# Interface mutations in a minibinder against a 4Fe-4S ferredoxin-type protein

The target was a 4Fe-4S ferredoxin-type domain-containing protein from Bacteroidaceae, possibly a single domain of it.

Target sequence: MEKKEILDNQKSDPRPVGRWIIYIDKCTGCGECVDVCSLGLLYIENEKVKMKEERYCSECEDCARACAFRAITFR

Starting 78-residue minibinder: PLAELRRRAADILIAGVRNNPNISEERRARRIRNVLRARNMPEGYRMHMIIAYRLRNAGDFATFDRATALIDRIAALQ

Predicted structure:
């Protein structure tokens, strides 16, 4: 209980998961989206982008705009 | 001519990425790798276009103009 209060000065409001959509077959693992995520939520694993802690995503959609292959969408 | 255009576009973009003062060395290396890898991909010209726009946004209009002229020709030939 108290530990959640200590973290409130970060992106502290959890959000529903599942809004960030990755089409694996289009993703090349190029990492351009990782570069633009200001919250540092994206990483490359096995040549595909993944998002850690999606509930902290601000839905700014910069990652989708940076994707040359249109592999990222928000629903 | 397609292979030559792809090589020339990549060389122009790599030079621009090397000269961009606004990115970290980690991002510089990643972008150069992305330019080289994109030469061998069917839609790789789209990656080259995105990187060209990043250079334009960094103020390198000359590299942008030179690269996109070639990239447009590449897109038209495929």
């Amino acid at each position: 209980m108290e530990k959640k209060e200590i973290l409130d000065n970060q992106k502290s409001d959890p959000r529903p998961v599942g809004r960030w959509i990755i089409y694996i077959d289009k993703c090349t693992g190029c990492g351009e989206c990782v570069d633009v995520c200001s919250l540092g939520l994206l990483y490359i694993e096995n040549e595909k982008v993944k998002m850690k802690e999606e509930r902290y995503c601000s839905e700014c959609e910069d990652c989708a705009r940076a994707c040359a292959f249109r592999a990222i969408t928000f629903r | 001519p397609l292979a030559e255009l792809r090589r020339r576009a990549a060389d122009i973009l790599i030079a621009g990425v090397r000269n961009n003062p606004n990115i970290s060395e980690e991002r510089r290396a990643r972008r150069i790798r992305n330019v080289l890898r994109a030469r061998n991909m069917p839609e790789g010209y789209r990656m080259h276009m995105i990187i060209a726009y990043r250079l334009r946004n960094a103020g390198d209009f000359a590299t942008f103009d030179r690269a996109t002229a070639l990239i447009d020709r590449i897109a038209a030939l495929q």

The site on the target comprised the loop stretches T28–G31 and C67–R70, the loop residue E47, and the helical residues E32, D35 and A66. The binder faced it with helices 2 and 3 and their connecting loop. All structures and binding effects were computed, and no binder was made or assayed. Each round mutated the current lead, meaning the best binder up to that point.

## Helix 2 and the interface periphery

In round 1, M49R came out ahead of the starting design in the prediction and was retained. Neither side chain at this helix 3 position made steady contact with the target. The neighbouring I50 gained packing against target A66, so any benefit was probably indirect.

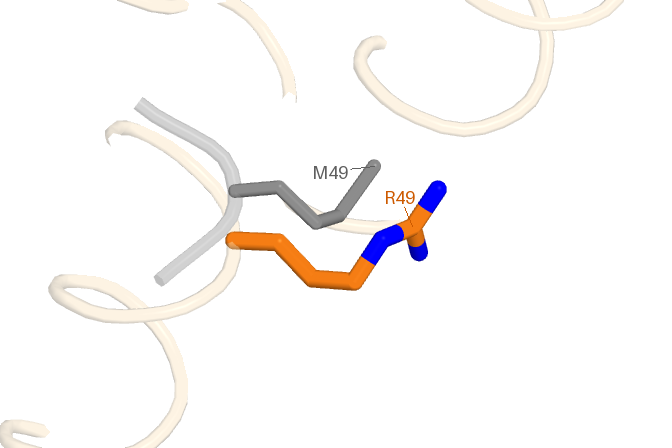
M49R, with the old side chain in gray and the new in orange; target residues, blue in close-ups, are too distant to appear here. Each close-up shows one of several predicted models, with close polar atoms joined by dashes; the text follows the consensus of the predictions, so the two can differ.

Round 2, R27K+R31H+N57D, was superior by the score and became the current lead. On helix 2, K27 kept the salt bridge to target D35, whereas H31 gave up bridges to target E32 and D35 and only grazed E32. Binder R30 gained a bridge to target E32 and a hydrogen bond to the target C30 backbone, perhaps because a competing arginine had gone. Meanwhile, binder N34 and M47 lost contact with target E32, and I50 with target A66. Position 57 stayed off the interface.

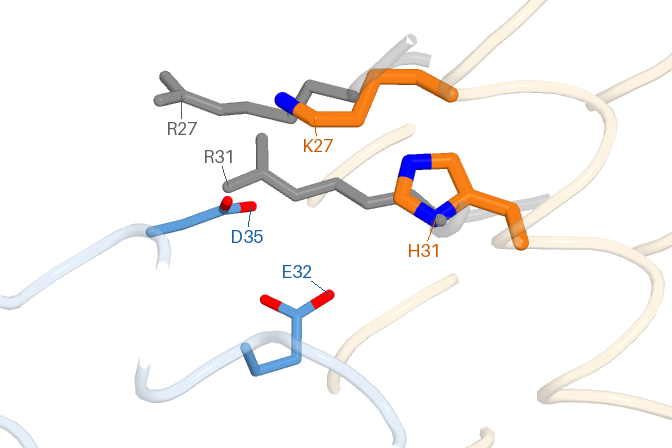
R27K+R31H beside target E32 and D35.

With N40D+I71T in round 3, the design was more likely to bind, by the model, and both mutations were carried forward. Neither loop position 40 nor position 71 on helix 4 steadily touched the target before or after, so the contacts did not explain the gain.

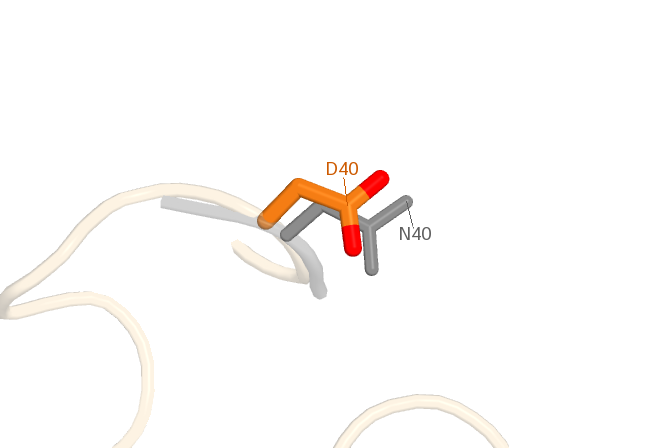
N40D, with no target residue near enough to be drawn.

## The target loops and the acidic helix

Round 4 introduced R37S+I50R, which fell far behind in the prediction. On helix 2, R37 had hydrogen-bonded to the target T28 backbone and formed a salt bridge with target E47; the short serine only brushed T28. On helix 3, R50 reached the target A66 backbone but lost the packing of I50 against target E32. Binder K27 also lost its bridge to target D35. The costs of the two mutations were not separated.

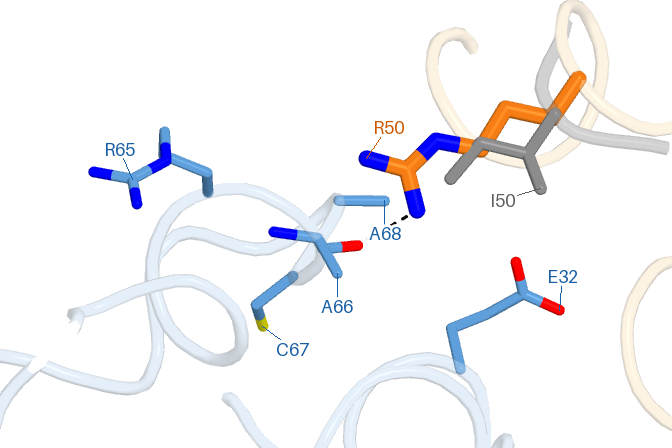
I50R among target E32, A66, C67 and A68.

The round 5 variant, R33S+R46W, was expected to be a much weaker binder, and it could not be placed reliably on the target. In the current lead, R33 on helix 2 hydrogen-bonded to the backbone of target G29, and R46 on helix 3 to that of target C67 and A68. Serine lacks the reach of arginine, and tryptophan its spread of hydrogen-bond donors, so either mutation could have been responsible.

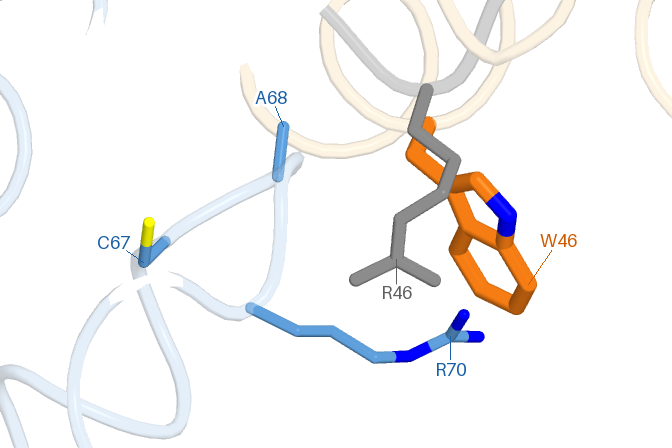
R46W near target C67, A68 and R70.

In round 6, K27R+H31R restored the original arginines and was markedly inferior by the score. R31 again bridged to target E32 and D35, and binder N34 recovered its hydrogen bond to target E32. Elsewhere, binder M41, E43 and I50 lost contacts with target T28, R70 and E32, respectively, suggesting that the arginines drew the binder into a poorer overall fit. Because D57 remained, the result supported K27 and H31 as a pair, without distinguishing between them.

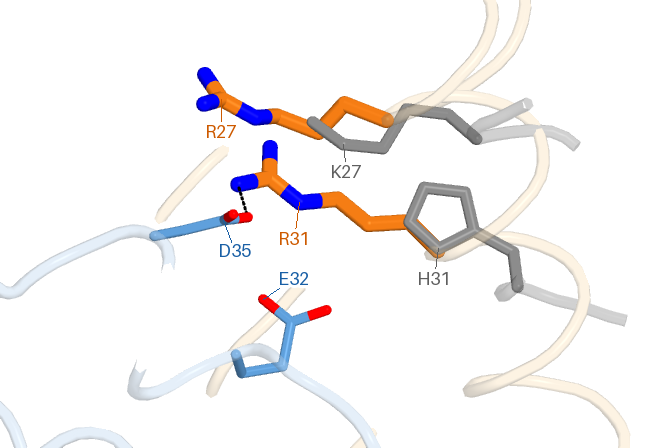
K27R+H31R facing target E32 and D35.

R33K+R37A+E43F, in round 7, was far less likely to bind, by the model, and gave no dependable bound structure. Alanine could not supply the polar contacts of R37 with target T28 and E47, nor phenylalanine the salt bridge from loop residue E43 to target R70. Lysine preserved the charge of R33, though not necessarily its hydrogen-bond geometry.

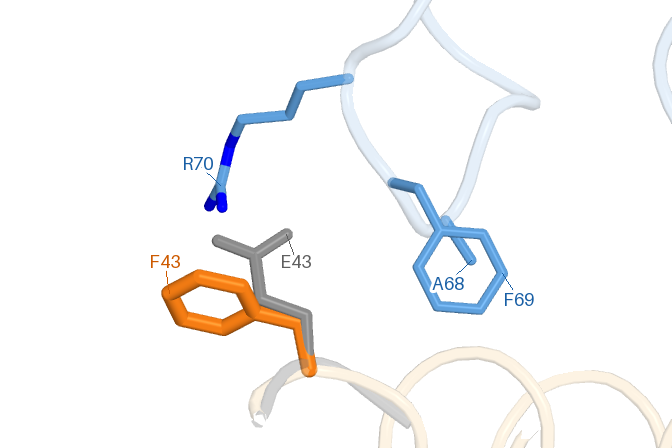
E43F laid onto the earlier design's pose, with target A68, F69 and R70.

## Helix 3 and the surface around target F69

Round 8 combined E43V+R46K+R54Y and came out far behind in the prediction, with the binder's placement uncertain. The mutations removed the charges that had paired E43 with target R70 and R54 with target E32. They also replaced the guanidinium group of R46, which may span the target C67 and A68 backbone better than a lysine amine can.

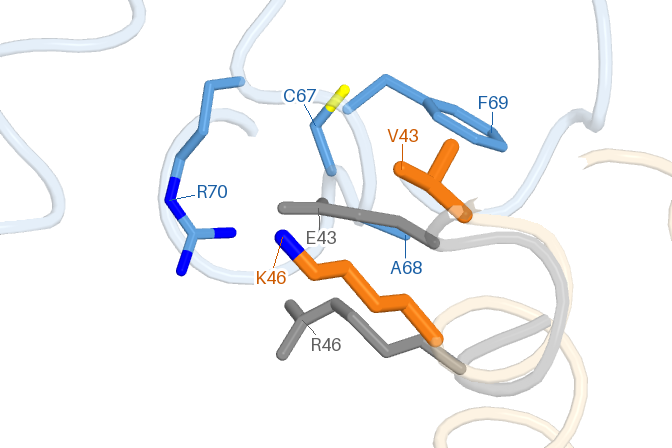
R46K+E43V alongside target C67, A68, F69 and R70.

In round 9, M47I alone left the design greatly inferior by the score, without a trustworthy binding mode. M47 on helix 3 had nestled against target C30, A68 and F69, joining both loops of the site. Isoleucine is also hydrophobic but is shorter and branches near the backbone, so the position appeared to depend on the reach and flexibility of methionine.

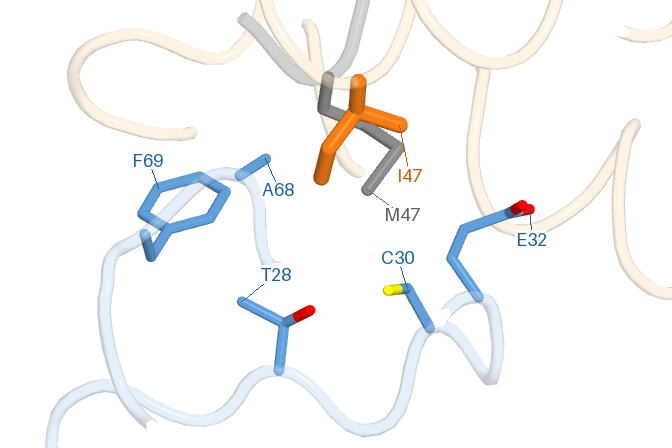
M47I with target T28, C30, E32, A68 and F69.

## The region around target T28–D35

R30L+A38F+R54H, tried in round 10, was expected to be a far weaker binder and yielded no reliable complex. R30 on helix 2 had bridged to target E32 and D35 and bonded to the target C30 backbone, none of which a leucine side chain can do. Histidine, usually neutral, was probably a poor substitute for R54 opposite target E32. Phenylalanine added bulk where A38 had lightly touched target F69.

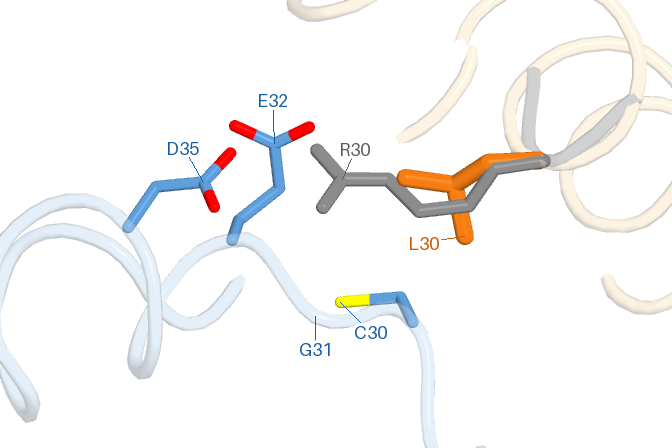
R30L laid onto the earlier design's pose, with target C30, G31, E32 and D35.

By the model, R33I+A38Q+R54E in round 11 was much less likely to bind. Its position on the target was unresolved, leaving only the former contacts as a guide. Isoleucine could not replace the hydrogen bond from R33 to target G29, glutamine enlarged position 38, and E54 would have set a negative charge near target E32.

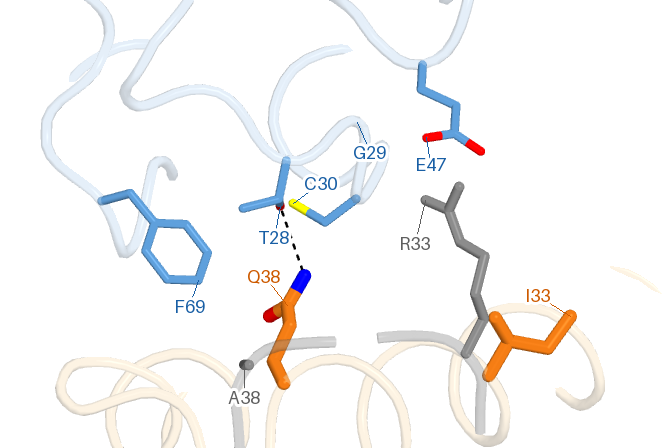
A38Q+R33I near target T28, G29, C30, E47 and F69.

Round 12, R30Y+R33N+M41N, trailed far behind in the prediction and likewise lacked a credible bound arrangement. The arginines that had bonded to the backbone of target C30 and G29 were both removed. In the binder loop, a small polar residue replaced M41, which had lain against target T28 and F69. Any of these changes could have contributed.

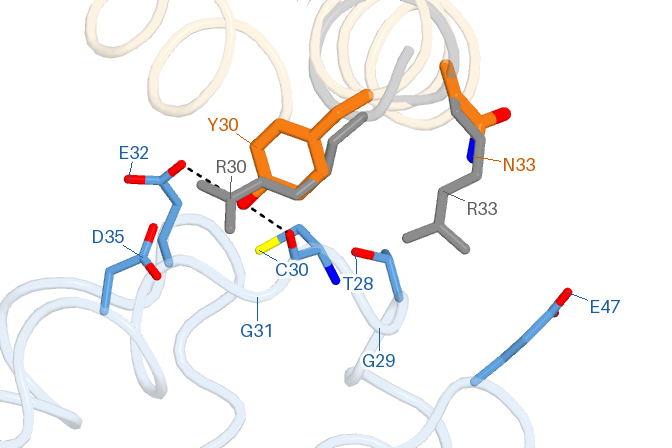
R30Y+R33N opposite target G29, C30, G31, E32 and D35.

The charge reversal R37E, in round 13, was far inferior by the score. Glutamate scarcely met target T28 and lost both the backbone hydrogen bond there and the salt bridge to target E47, which it may have repelled. Binder M41 also came away from target T28. This single mutation suggested that losing R37 had contributed in rounds 4 and 7 as well.

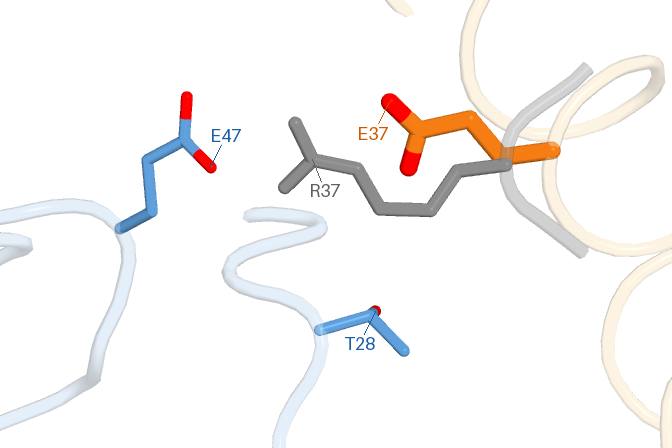
R37E next to target T28 and E47.

## The region around target C67–R70

In round 14, V35I+E43D+R73K was expected to be a weaker binder than the current lead. D43 still rested against target F69 but no longer bridged to target R70, plausibly because aspartate is one methylene shorter than glutamate. Binder positions 35 and 73 made no steady target contact, although indirect effects from them could not be excluded.

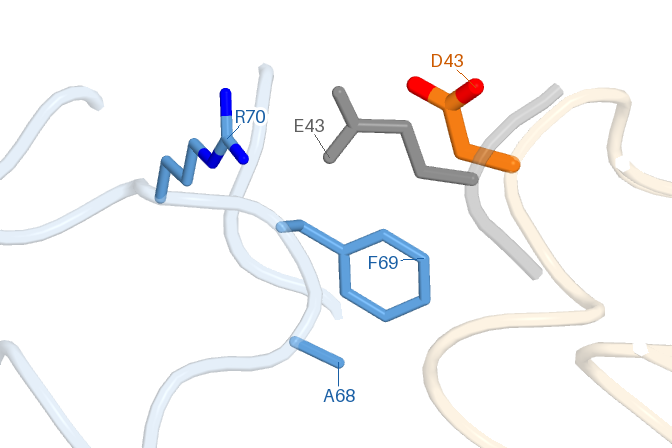
E43D beside target A68, F69 and R70.

R46E put the round 15 design far behind in the prediction. Glutamate turned a like-charge approach to target R70 into a salt bridge and kept the packing against target A68. However, the hydrogen bonds to the target C67 and A68 backbone disappeared, and binder E43 lost its own bridge to target R70. Donating to the backbone thus seemed to matter more here than matching the nearby charge.

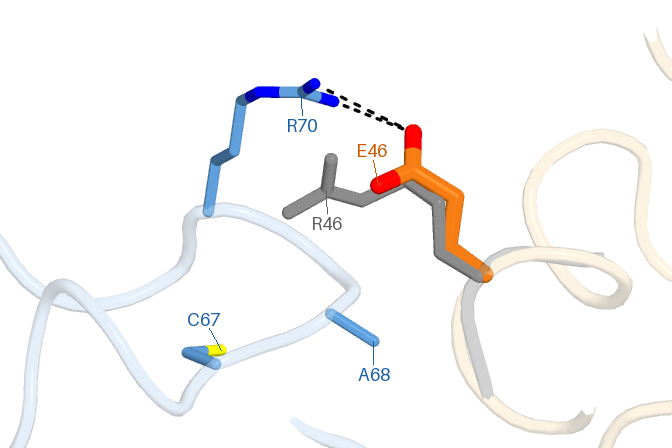
R46E with target C67, A68 and R70.

Round 16, R46K+I50N, was far less likely to bind, by the model, and no convincing complex emerged. Lysine kept the charge of R46 but perhaps not its backbone bonds, while asparagine put a polar group where I50 had packed against target E32 and A68. As in round 8, the effect of R46K was not isolated.

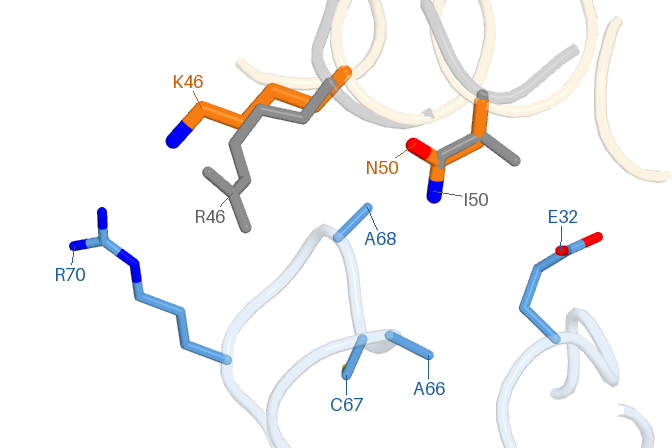
R46K+I50N among target E32, A66, C67, A68 and R70.

## The interface as a whole

The best design was that of round 3, carrying R27K+R31H+N40D+M49R+N57D+I71T. It came out far ahead of the starting design in the prediction, and its interface was modelled with confidence.

Final sequence: PLAELRRRAADILIAGVRNNPNISEEKRARHIRNVLRARDMPEGYRMHRIIAYRLRDAGDFATFDRATALTDRIAALQ

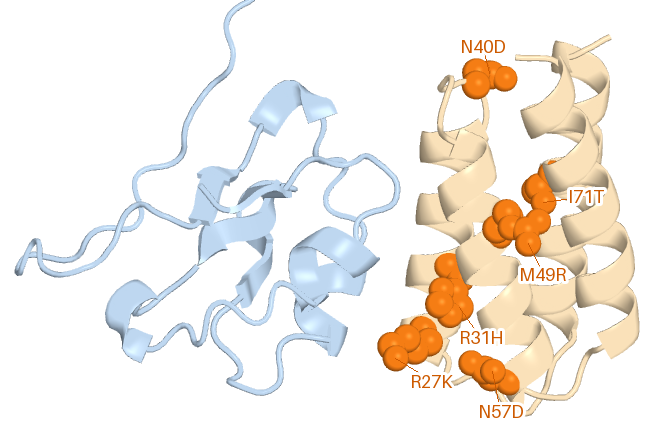
The final complex, with the target in pale blue, the binder in pale orange and side chains that differ from the start as orange spheres.

The predictions favored a binder that donated hydrogen bonds to the target's loop backbones, through R30, R33, N34, R37 and R46. They also favored positive side chains (K27, R30, R37 and R54) opposite the target's acidic E32, D35 and E47, and a glutamate at position 43 within reach of target R70. Hydrophobic M41, M47 and I50 covered the surface around target T28, C30, A68 and F69.

Single mutations supported arginine at 37 and 46 and methionine at 47; the other preferences rested on combined mutations or on contacts alone. The changes to avoid, by the model, were glutamate at 37 or 46, branched isoleucine at 47, and arginines at both 27 and 31, even where such changes offered new salt bridges.